Editing a minibinder against a Geodermatophilus polyketide cyclase

The target is a Geodermatophilus protein annotated as polyketide cyclase / dehydrase and lipid transport, possibly a single domain of it.

Target sequence: MAGVYEDSTTIAASPQEVFAYVSDVGHLPDYLPPIQEAAERPLAEGTETDPDVQDAVGVHLVGEVKGQRFENDGWFLADADARTLRWGAQTERTYGGRLDVGEDGDGARLHVRLEFGPNSPDEEMQQQSGDRDVVHEALAATLQSVKQQLEGTGGKVLPPEPPGDVPPPSDA

Starting binder: GPPPRRFRFRIEKDGKVIDKELDGKDFVKFIKELLKNGEDSNSPITVRINNAPFFFFMWILEYL

In silico complex, binder last:
């Protein structure tokens, strides 16, 4: 059974400002701590087809986890009228997500939903983290990072308690 | 039905390339060991994964 993780936050900015920020690939490094570089690219050949996905843009990501480099290609599908962004794997549909930005008084509500398909890593990560819901903690931290960037506080947000293996050694 | 999908990824270090294919559970265990064992090199590893959207997943790997 696929794991589904959802969370929301309010943001003191217009829904249009929030959506423009989160859907701009160039801002991913600002609110997702491991990501160092993000660039739009044409969809890679062999991307799994769904009618909606054929209008998507490819996204190339470079990030760092515990001093080691990770590179990944996926896709983004933005709908500015609905203020929704969907994303997924280049060749798989077993993990993906979406966000939507709604109104909240004079501000916005940002809602994120992550879906982990069969054989995804979320169960093992939860098992290795004891009683902590580390996927939900990462999701919540991401929402707070977006909030802080848009409300002018800046900086990336980590979970309230550090992971059990906060980058223990300095990496070259 | 079809067999469960697997993570396909490429590890690159010092010009050497290794391709792996693991389910998510074994992927987490392998990546955890890889990160633990590769940390002090002047030549860090590169992991390239194209069949999972690491957009949010890279953040989660920090929790290993």

Every structure and binding effect here is a computed prediction, not a measurement.

1. The first round is P44K/I45A/F54S. In the binder's loops, Pro44 grazes target Gly67 and Gln68, Ile45 leans on Gln68, and Phe54 contacts Asn72. Per the run, the trio appears to boost predicted binding, and it becomes the incumbent. Lys44 forms a salt bridge with target Glu64, Ala45 keeps the backbone hydrogen bonds to Gln68 and Arg69, and Ser54 lets go of Asn72. The new charge pair may help, though no edit is isolated.

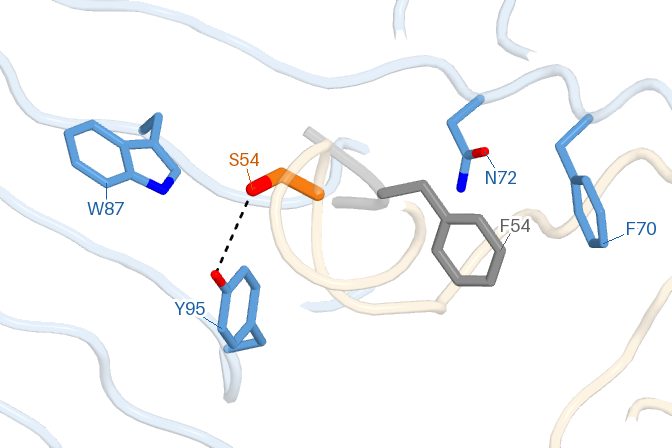
F54S beside target Phe70, Asn72, Trp87 and Tyr95, with the old side chain gray, the new one orange and the target's residues blue. Here and below, any dashes link polar atoms that lie close in one sampled model; the text counts only contacts that most of the models share.

2. Next is P2Q/T46D/Y63E. Binder Pro2 has no steady contact, Thr46 on the third strand lies against target Arg69 and Glu71, and Tyr63 in the second helix covers Val134. With these edits, binding is predicted to weaken. Glu63 gains a salt bridge to target Arg132 but leaves Val134, while Asp46 disengages, perhaps repelled by Glu71. A new salt bridge evidently need not repay lost packing.

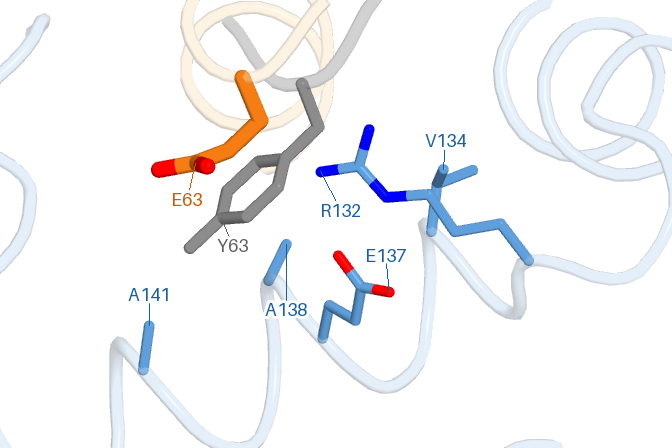
Y63E with target Arg132, Val134, Glu137 and Ala138.

3. In P4Y/V28L/N51K, binder Pro4 brushes target Asn119, Val28 in the first helix meets Pro121, Glu124 and Met125, and Asn51 touches Glu92. When the edits are applied, the modelled grip should loosen. Tyr4 settles against target Asn119, Leu28 keeps the same partners, and Lys51 shifts to Thr91. The contacts offer no clear explanation.

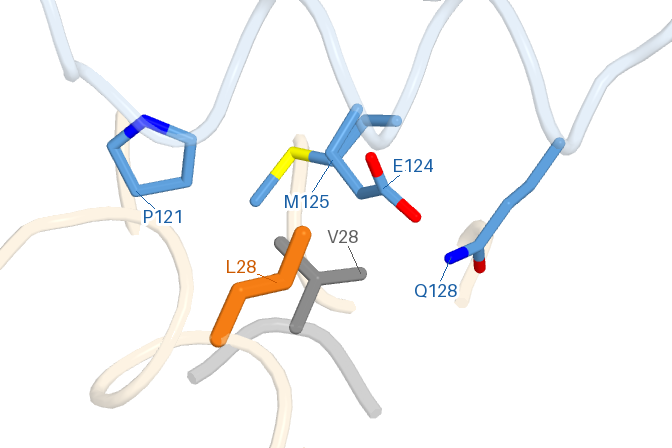
V28L with target Pro121, Glu124, Met125 and Gln128.

4. K44L/V47S/Y63V replaces the binder's Lys44, paired with target Glu64, its Tyr63, on Val134, and its Val47, which rests on Phe70 while hydrogen-bonding to the backbone of Arg69 and Glu71. The computed binding call is a large loss. The variant finds no reliable placement. Removing a charge pair and shrinking hydrophobic side chains at once probably leaves too little support.

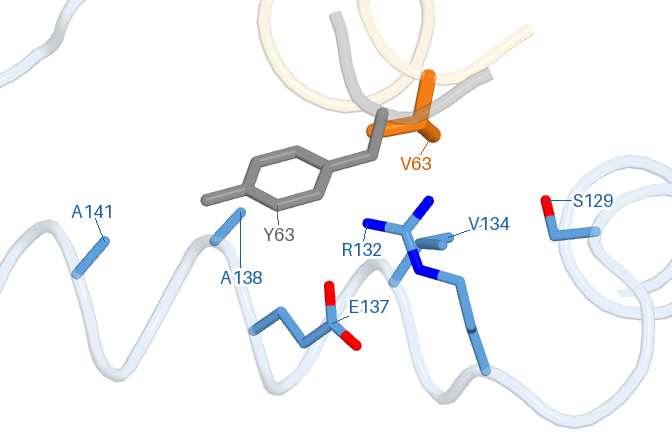
Y63V with target Arg132, Val134, Glu137 and Ala138.

5. A45P/N50K/W59Y touches binder Ala45, backbone-bonded to target Gln68 and Arg69, Asn50, backbone-bonded to Thr91, and Trp59, which spans Leu32 to Pro34, Ala138, Ala141 and Thr142. The set appears to compromise predicted binding. Lys50 keeps its bond, Tyr59 covers less surface, and the salt bridge to target Glu64 disappears. Pro45 loses the bond to target Arg69, a plausible cost of having no backbone NH to donate.

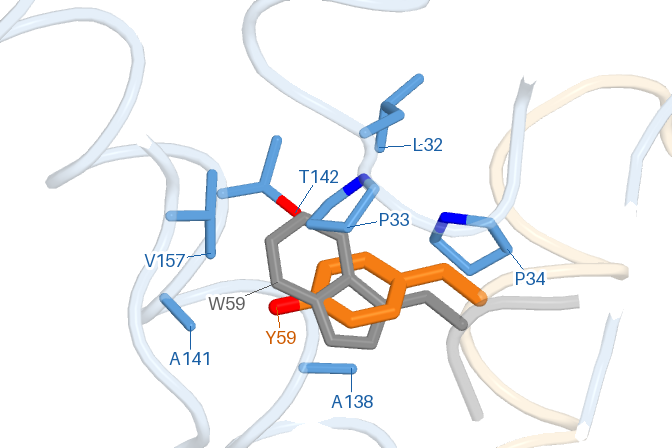
W59Y with target Leu32, Pro33, Pro34, Ala138 and Thr142.

6. In I31Y/R48D/N50Y, binder Ile31 touches target Phe70, Arg48 pairs with Glu71, and Asn50 bonds to Thr91. If these edits go in, binding is expected to weaken. Tyr31 and Tyr50 keep those contacts, but binder Leu35 leaves target Val65 and Phe70. Asp48 replaces a salt bridge with neighbouring negative charges, a likely penalty.

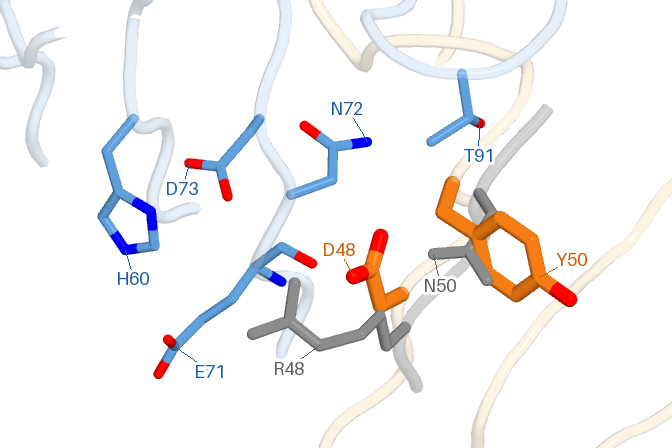
N50Y/R48D with target Glu71, Asn72, Asp73 and Thr91.

7. V47W/M58S/W59E changes binder Val47, over target Phe70, Met58, among Pro34, Ile35, Leu61 and Phe70, and Trp59, between the Pro33 loop and the Ala138 helix. Modelled contact with the target should weaken sharply. No trustworthy complex emerges. Serine and glutamate are poor matches for these greasy surfaces, and tryptophan may crowd the paired strands.

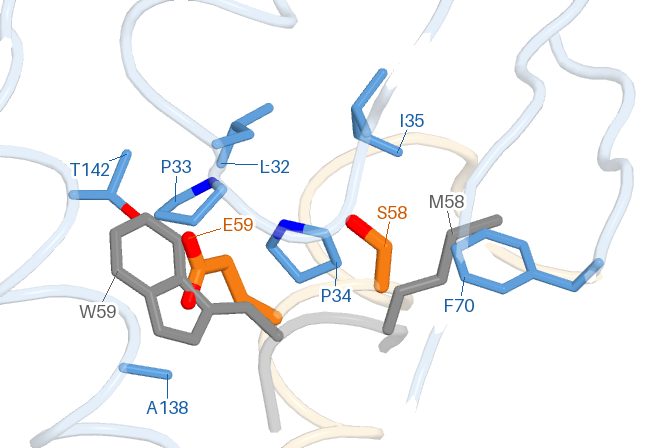
W59E/M58S with target Pro33, Pro34, Ile35, Phe70 and Ala138.

8. For F7N/E39Q/F55L, binder Phe7 starts against target Ser120 and Pro121, Glu39 against Lys66, and Phe55 in a pocket of Leu28, Leu32, Leu61, Phe76 and Trp87. The predicted call is a loss. Asn7 only skims the surface, Gln39 stays by target Lys66 without a complementary charge, and Leu55 no longer reaches target Leu61. Bonds to target Glu64 and the Arg69 backbone also go, so the cost may be shared.

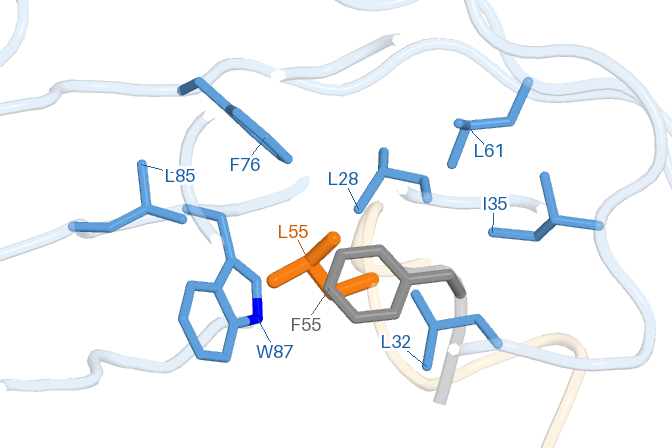
F55L with target Leu28, Leu32, Leu61, Phe76 and Trp87.

9. V47D/L61W/L64T alters binder Val47, over target Phe70, binder Leu61, against Val65, Phe70 and Met125, and the terminal Leu64, also on Met125. Per the run, predicted binding appears badly compromised. The binder has no dependable docked position. Aspartate is a poor strand former and costly to bury, so it is a suspect, as is the bulk of Trp61.

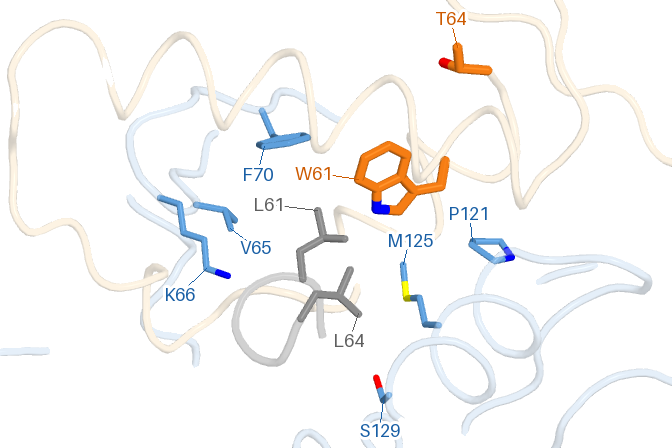
L61W/L64T, overlaid on the earlier design's pose, with target Val65, Lys66, Phe70 and Met125.

10. E39Q/V47L/I60V is chemically mild. Binder Glu39 touches target Lys66, Val47 touches Phe70, and Ile60 reaches Phe116, Met125 and Val135. If it is introduced, binding is predicted to weaken. Gln39 and Leu47 retain their contacts, but the shorter Val60 falls short of target Phe116. Even one missing methyl group may matter here, although the other edits could contribute.

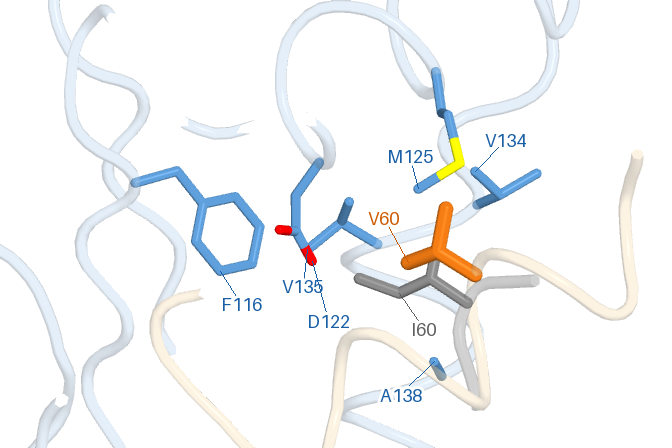
I60V with target Phe116, Met125 and Val135.

11. In P3G/A45Y/I49L, binder Pro3 is free of the target, Ala45 bonds through its backbone, and Ile49 touches target Phe70 while bonding to Glu71 and Asn72. Predicted binding should persist about unchanged, so the incumbent stays. Tyr45 keeps its backbone bonds, and Leu49 drops only the one to target Asn72. The strand pairing survives, which probably explains the tolerance.

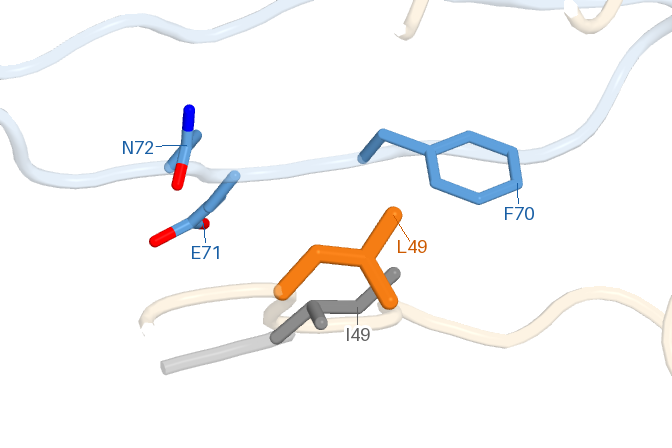
I49L with target Phe70, Glu71 and Asn72.

12. R5L/A45K edits binder Arg5, which pairs with target Glu92 and hydrogen-bonds to Thr94, and Ala45, bonded to Gln68 and Arg69. The computed call is a loss. Leu5 finds new packing around target Tyr95 and Pro118, but Lys45 loses its backbone bonds, and the Glu64 salt bridge goes too. Fraying at this end of the strand is a plausible cause.

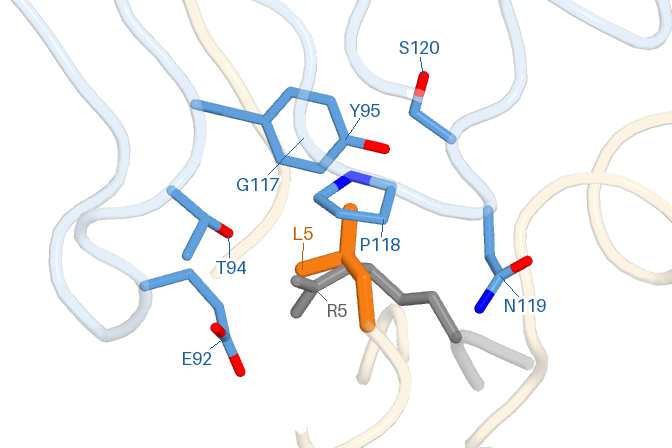
R5L with target Glu92, Thr94, Tyr95 and Pro118.

13. In G38L/F55I/W59Y, binder Gly38 hardly reaches target Lys66 and Gln68, Phe55 occupies the Phe76 and Trp87 pocket, and Trp59 lies between Pro33 and Ala138. The combination appears to boost predicted binding and becomes the incumbent. Leu38 now rests on target Gln68, while Ile55 and Tyr59 make smaller footprints. The added leucine may drive the gain. W59Y also appeared in round 5, so its own effect is unclear.

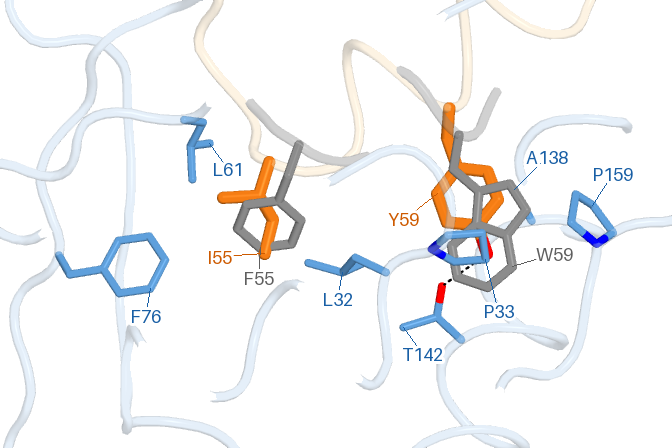
W59Y/F55I with target Leu32, Pro33, Phe76 and Ala138.

14. P4N/V47N/L64D concerns binder Pro4, near target Asn119, Val47, paired with Arg69 and Glu71, and Leu64, touching Met125 and bonded to Lys66. With these edits, binding is expected to weaken greatly. The binder shifts: Asn4 bonds to target Asn119, Asn47 trades strand pairing for a bond to Gln68, and Asp64 detaches. Every replacement of binder Val47 has accompanied a predicted loss, mildest with leucine, suggesting a need for compact hydrophobic bulk.

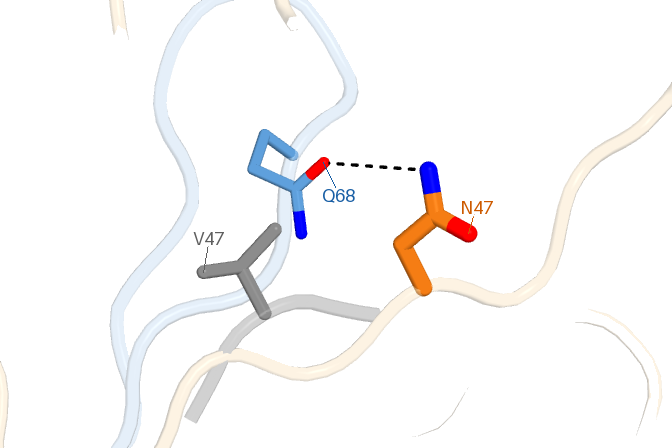
V47N with target Gln68, the old binder overlaid on the new pose.

15. In R5M/N50L, binder Arg5 now lies against target Glu92 and Tyr95, and Asn50 bonds to Thr91. Modelled binding should stay about the same, and the incumbent remains. Met5 touches target Tyr95 and Gly117 and makes a backbone bond with Pro118, while Leu50 gives up the Thr91 bond. Either these changes offset each other or neither matters much.

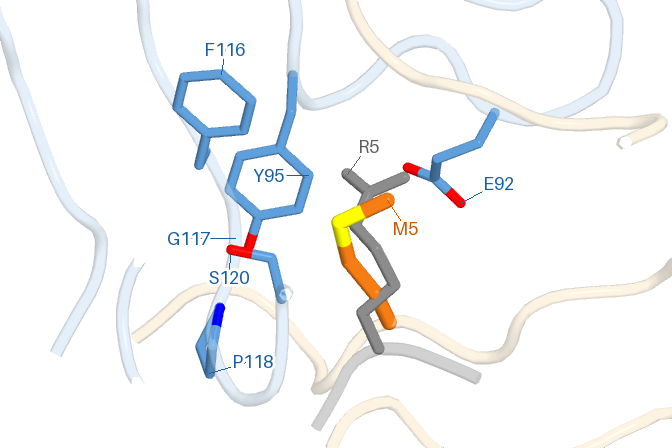
R5M with target Glu92, Tyr95, Gly117 and Pro118.

16. P53F/I55P edits the loop before the binder's second helix, where Pro53 touches target Tyr95 and Ile55 meets Leu32, Phe76 and Trp87. The predicted call is a gain, making this the incumbent. Phe53 lies across the target's sheet, reaching Val59, Leu61, Asn72 to Gly74, Phe76 and Trp87 to Ala89. Pro55 keeps Phe76 and Trp87. The ring probably fills an underused cavity, with proline perhaps making room and stiffening the turn.

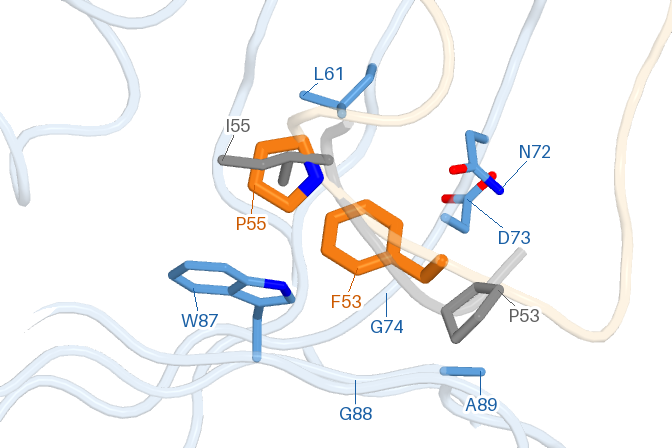
P53F/I55P with target Leu61, Asn72, Gly74, Trp87 and Ala89.

17. A45Y/A52V enlarges binder Ala45, bonded to target Gln68 and Arg69, and Ala52, bonded to Asn72 and touching Tyr95. Per the run, predicted binding appears severely compromised. The backbone bonds survive, but Val52 and binder Phe57 both lose target Tyr95. Since A45Y was tolerated in round 11, albeit in another background, a branched side chain disturbing the loop at 52 is the likelier cause.

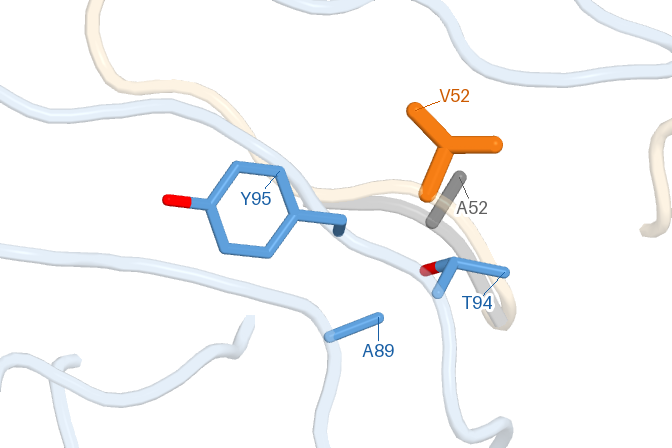
A52V with target Ala89, Thr94 and Tyr95.

18. In K29H/M58W/Y59Q, binder Lys29 touches target Glu124, Met58 nestles between the Leu61 and Phe70 strands, and Tyr59 covers Pro33, Pro34, Ala138 and Ala141. If these are introduced, binding is predicted to weaken. His29 hydrogen-bonds to target Glu124, Trp58 spreads wider, and Gln59 bonds to Thr142 but abandons Pro33 and both alanines. The new polar bonds may not compensate for the missing ring at 59.

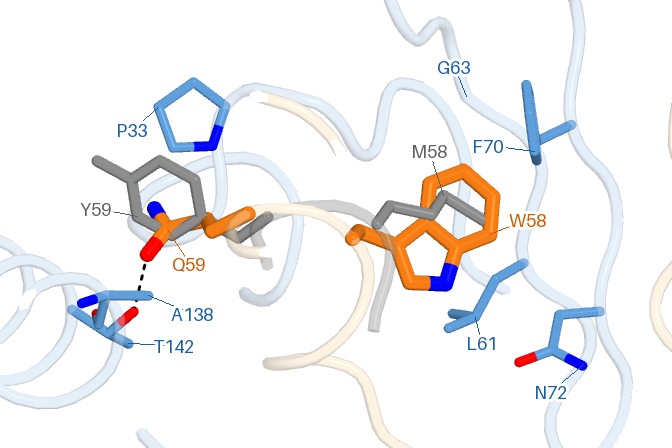
M58W/Y59Q with target Pro33, Leu61, Phe70, Ala138 and Thr142.

19. G24I/M58Q changes binder Gly24, just within reach of target Pro121, and Met58, between the target's strands. Modelled binding should weaken. Ile24 gains target Pro121 and Glu124, but binder Val28 and Lys29 respectively lose them, as if nudged aside. Gln58 withdraws from target Leu61 through Gly63, consistent with this site preferring a flexible nonpolar chain.

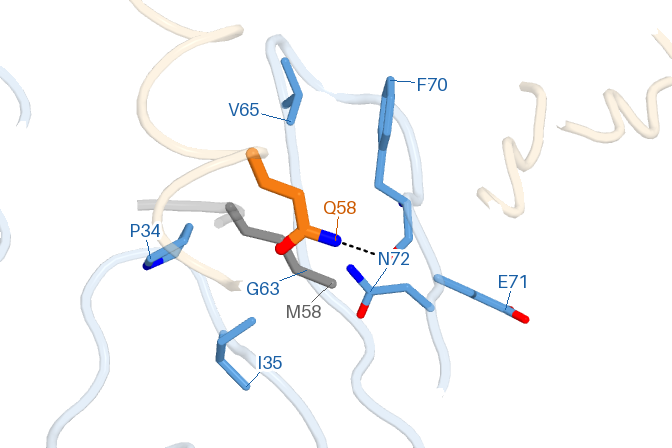
M58Q with target Pro34, Gly63, Val65 and Phe70.

The best design comes from round 16 and carries G38L/P44K/I45A/P53F/F54S/F55P/W59Y relative to the start. It is predicted to bind far better, with a confidently modelled interface.

Final binder: GPPPRRFRFRIEKDGKVIDKELDGKDFVKFIKELLKNLEDSNSKATVRINNAFSPFFMYILEYL

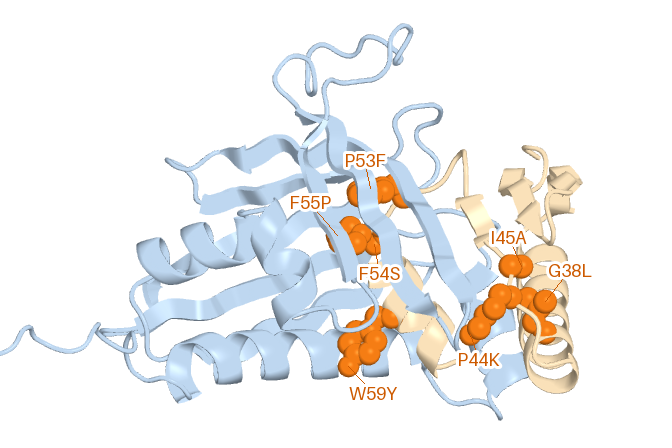
The final complex, with the target pale blue, the binder pale orange and side chains that differ from the start as orange spheres.

The predictions favor a binder that pairs a strand with the target's edge and fills the hydrophobic cavity beside it. Binder residues 45 to 49 bond to target Gln68 through Asn72, best with valine at 47 over Phe70 and a positive charge at 48 near Glu71 and Asp73. In the following loop, they favor a small residue at 52, an aromatic at 53 and a compact nonpolar one at 55, against target Phe76 and Trp87.

Along the binder's second helix, the favored side chains are the unchanged Phe56 in the cavity, methionine at 58, an aromatic at 59, isoleucine at 60, and hydrophobic cover at 63 and 64 for target Val134 and Met125. Leucine at 38 and lysine at 44 suit the rim. The changes to avoid are polar or very bulky residues at 47, proline at 45, acids facing target Glu71, extra bulk at 52, and trading hydrophobic packing for a lone polar bond. Because edits always came in groups, each single-position preference remains an inference.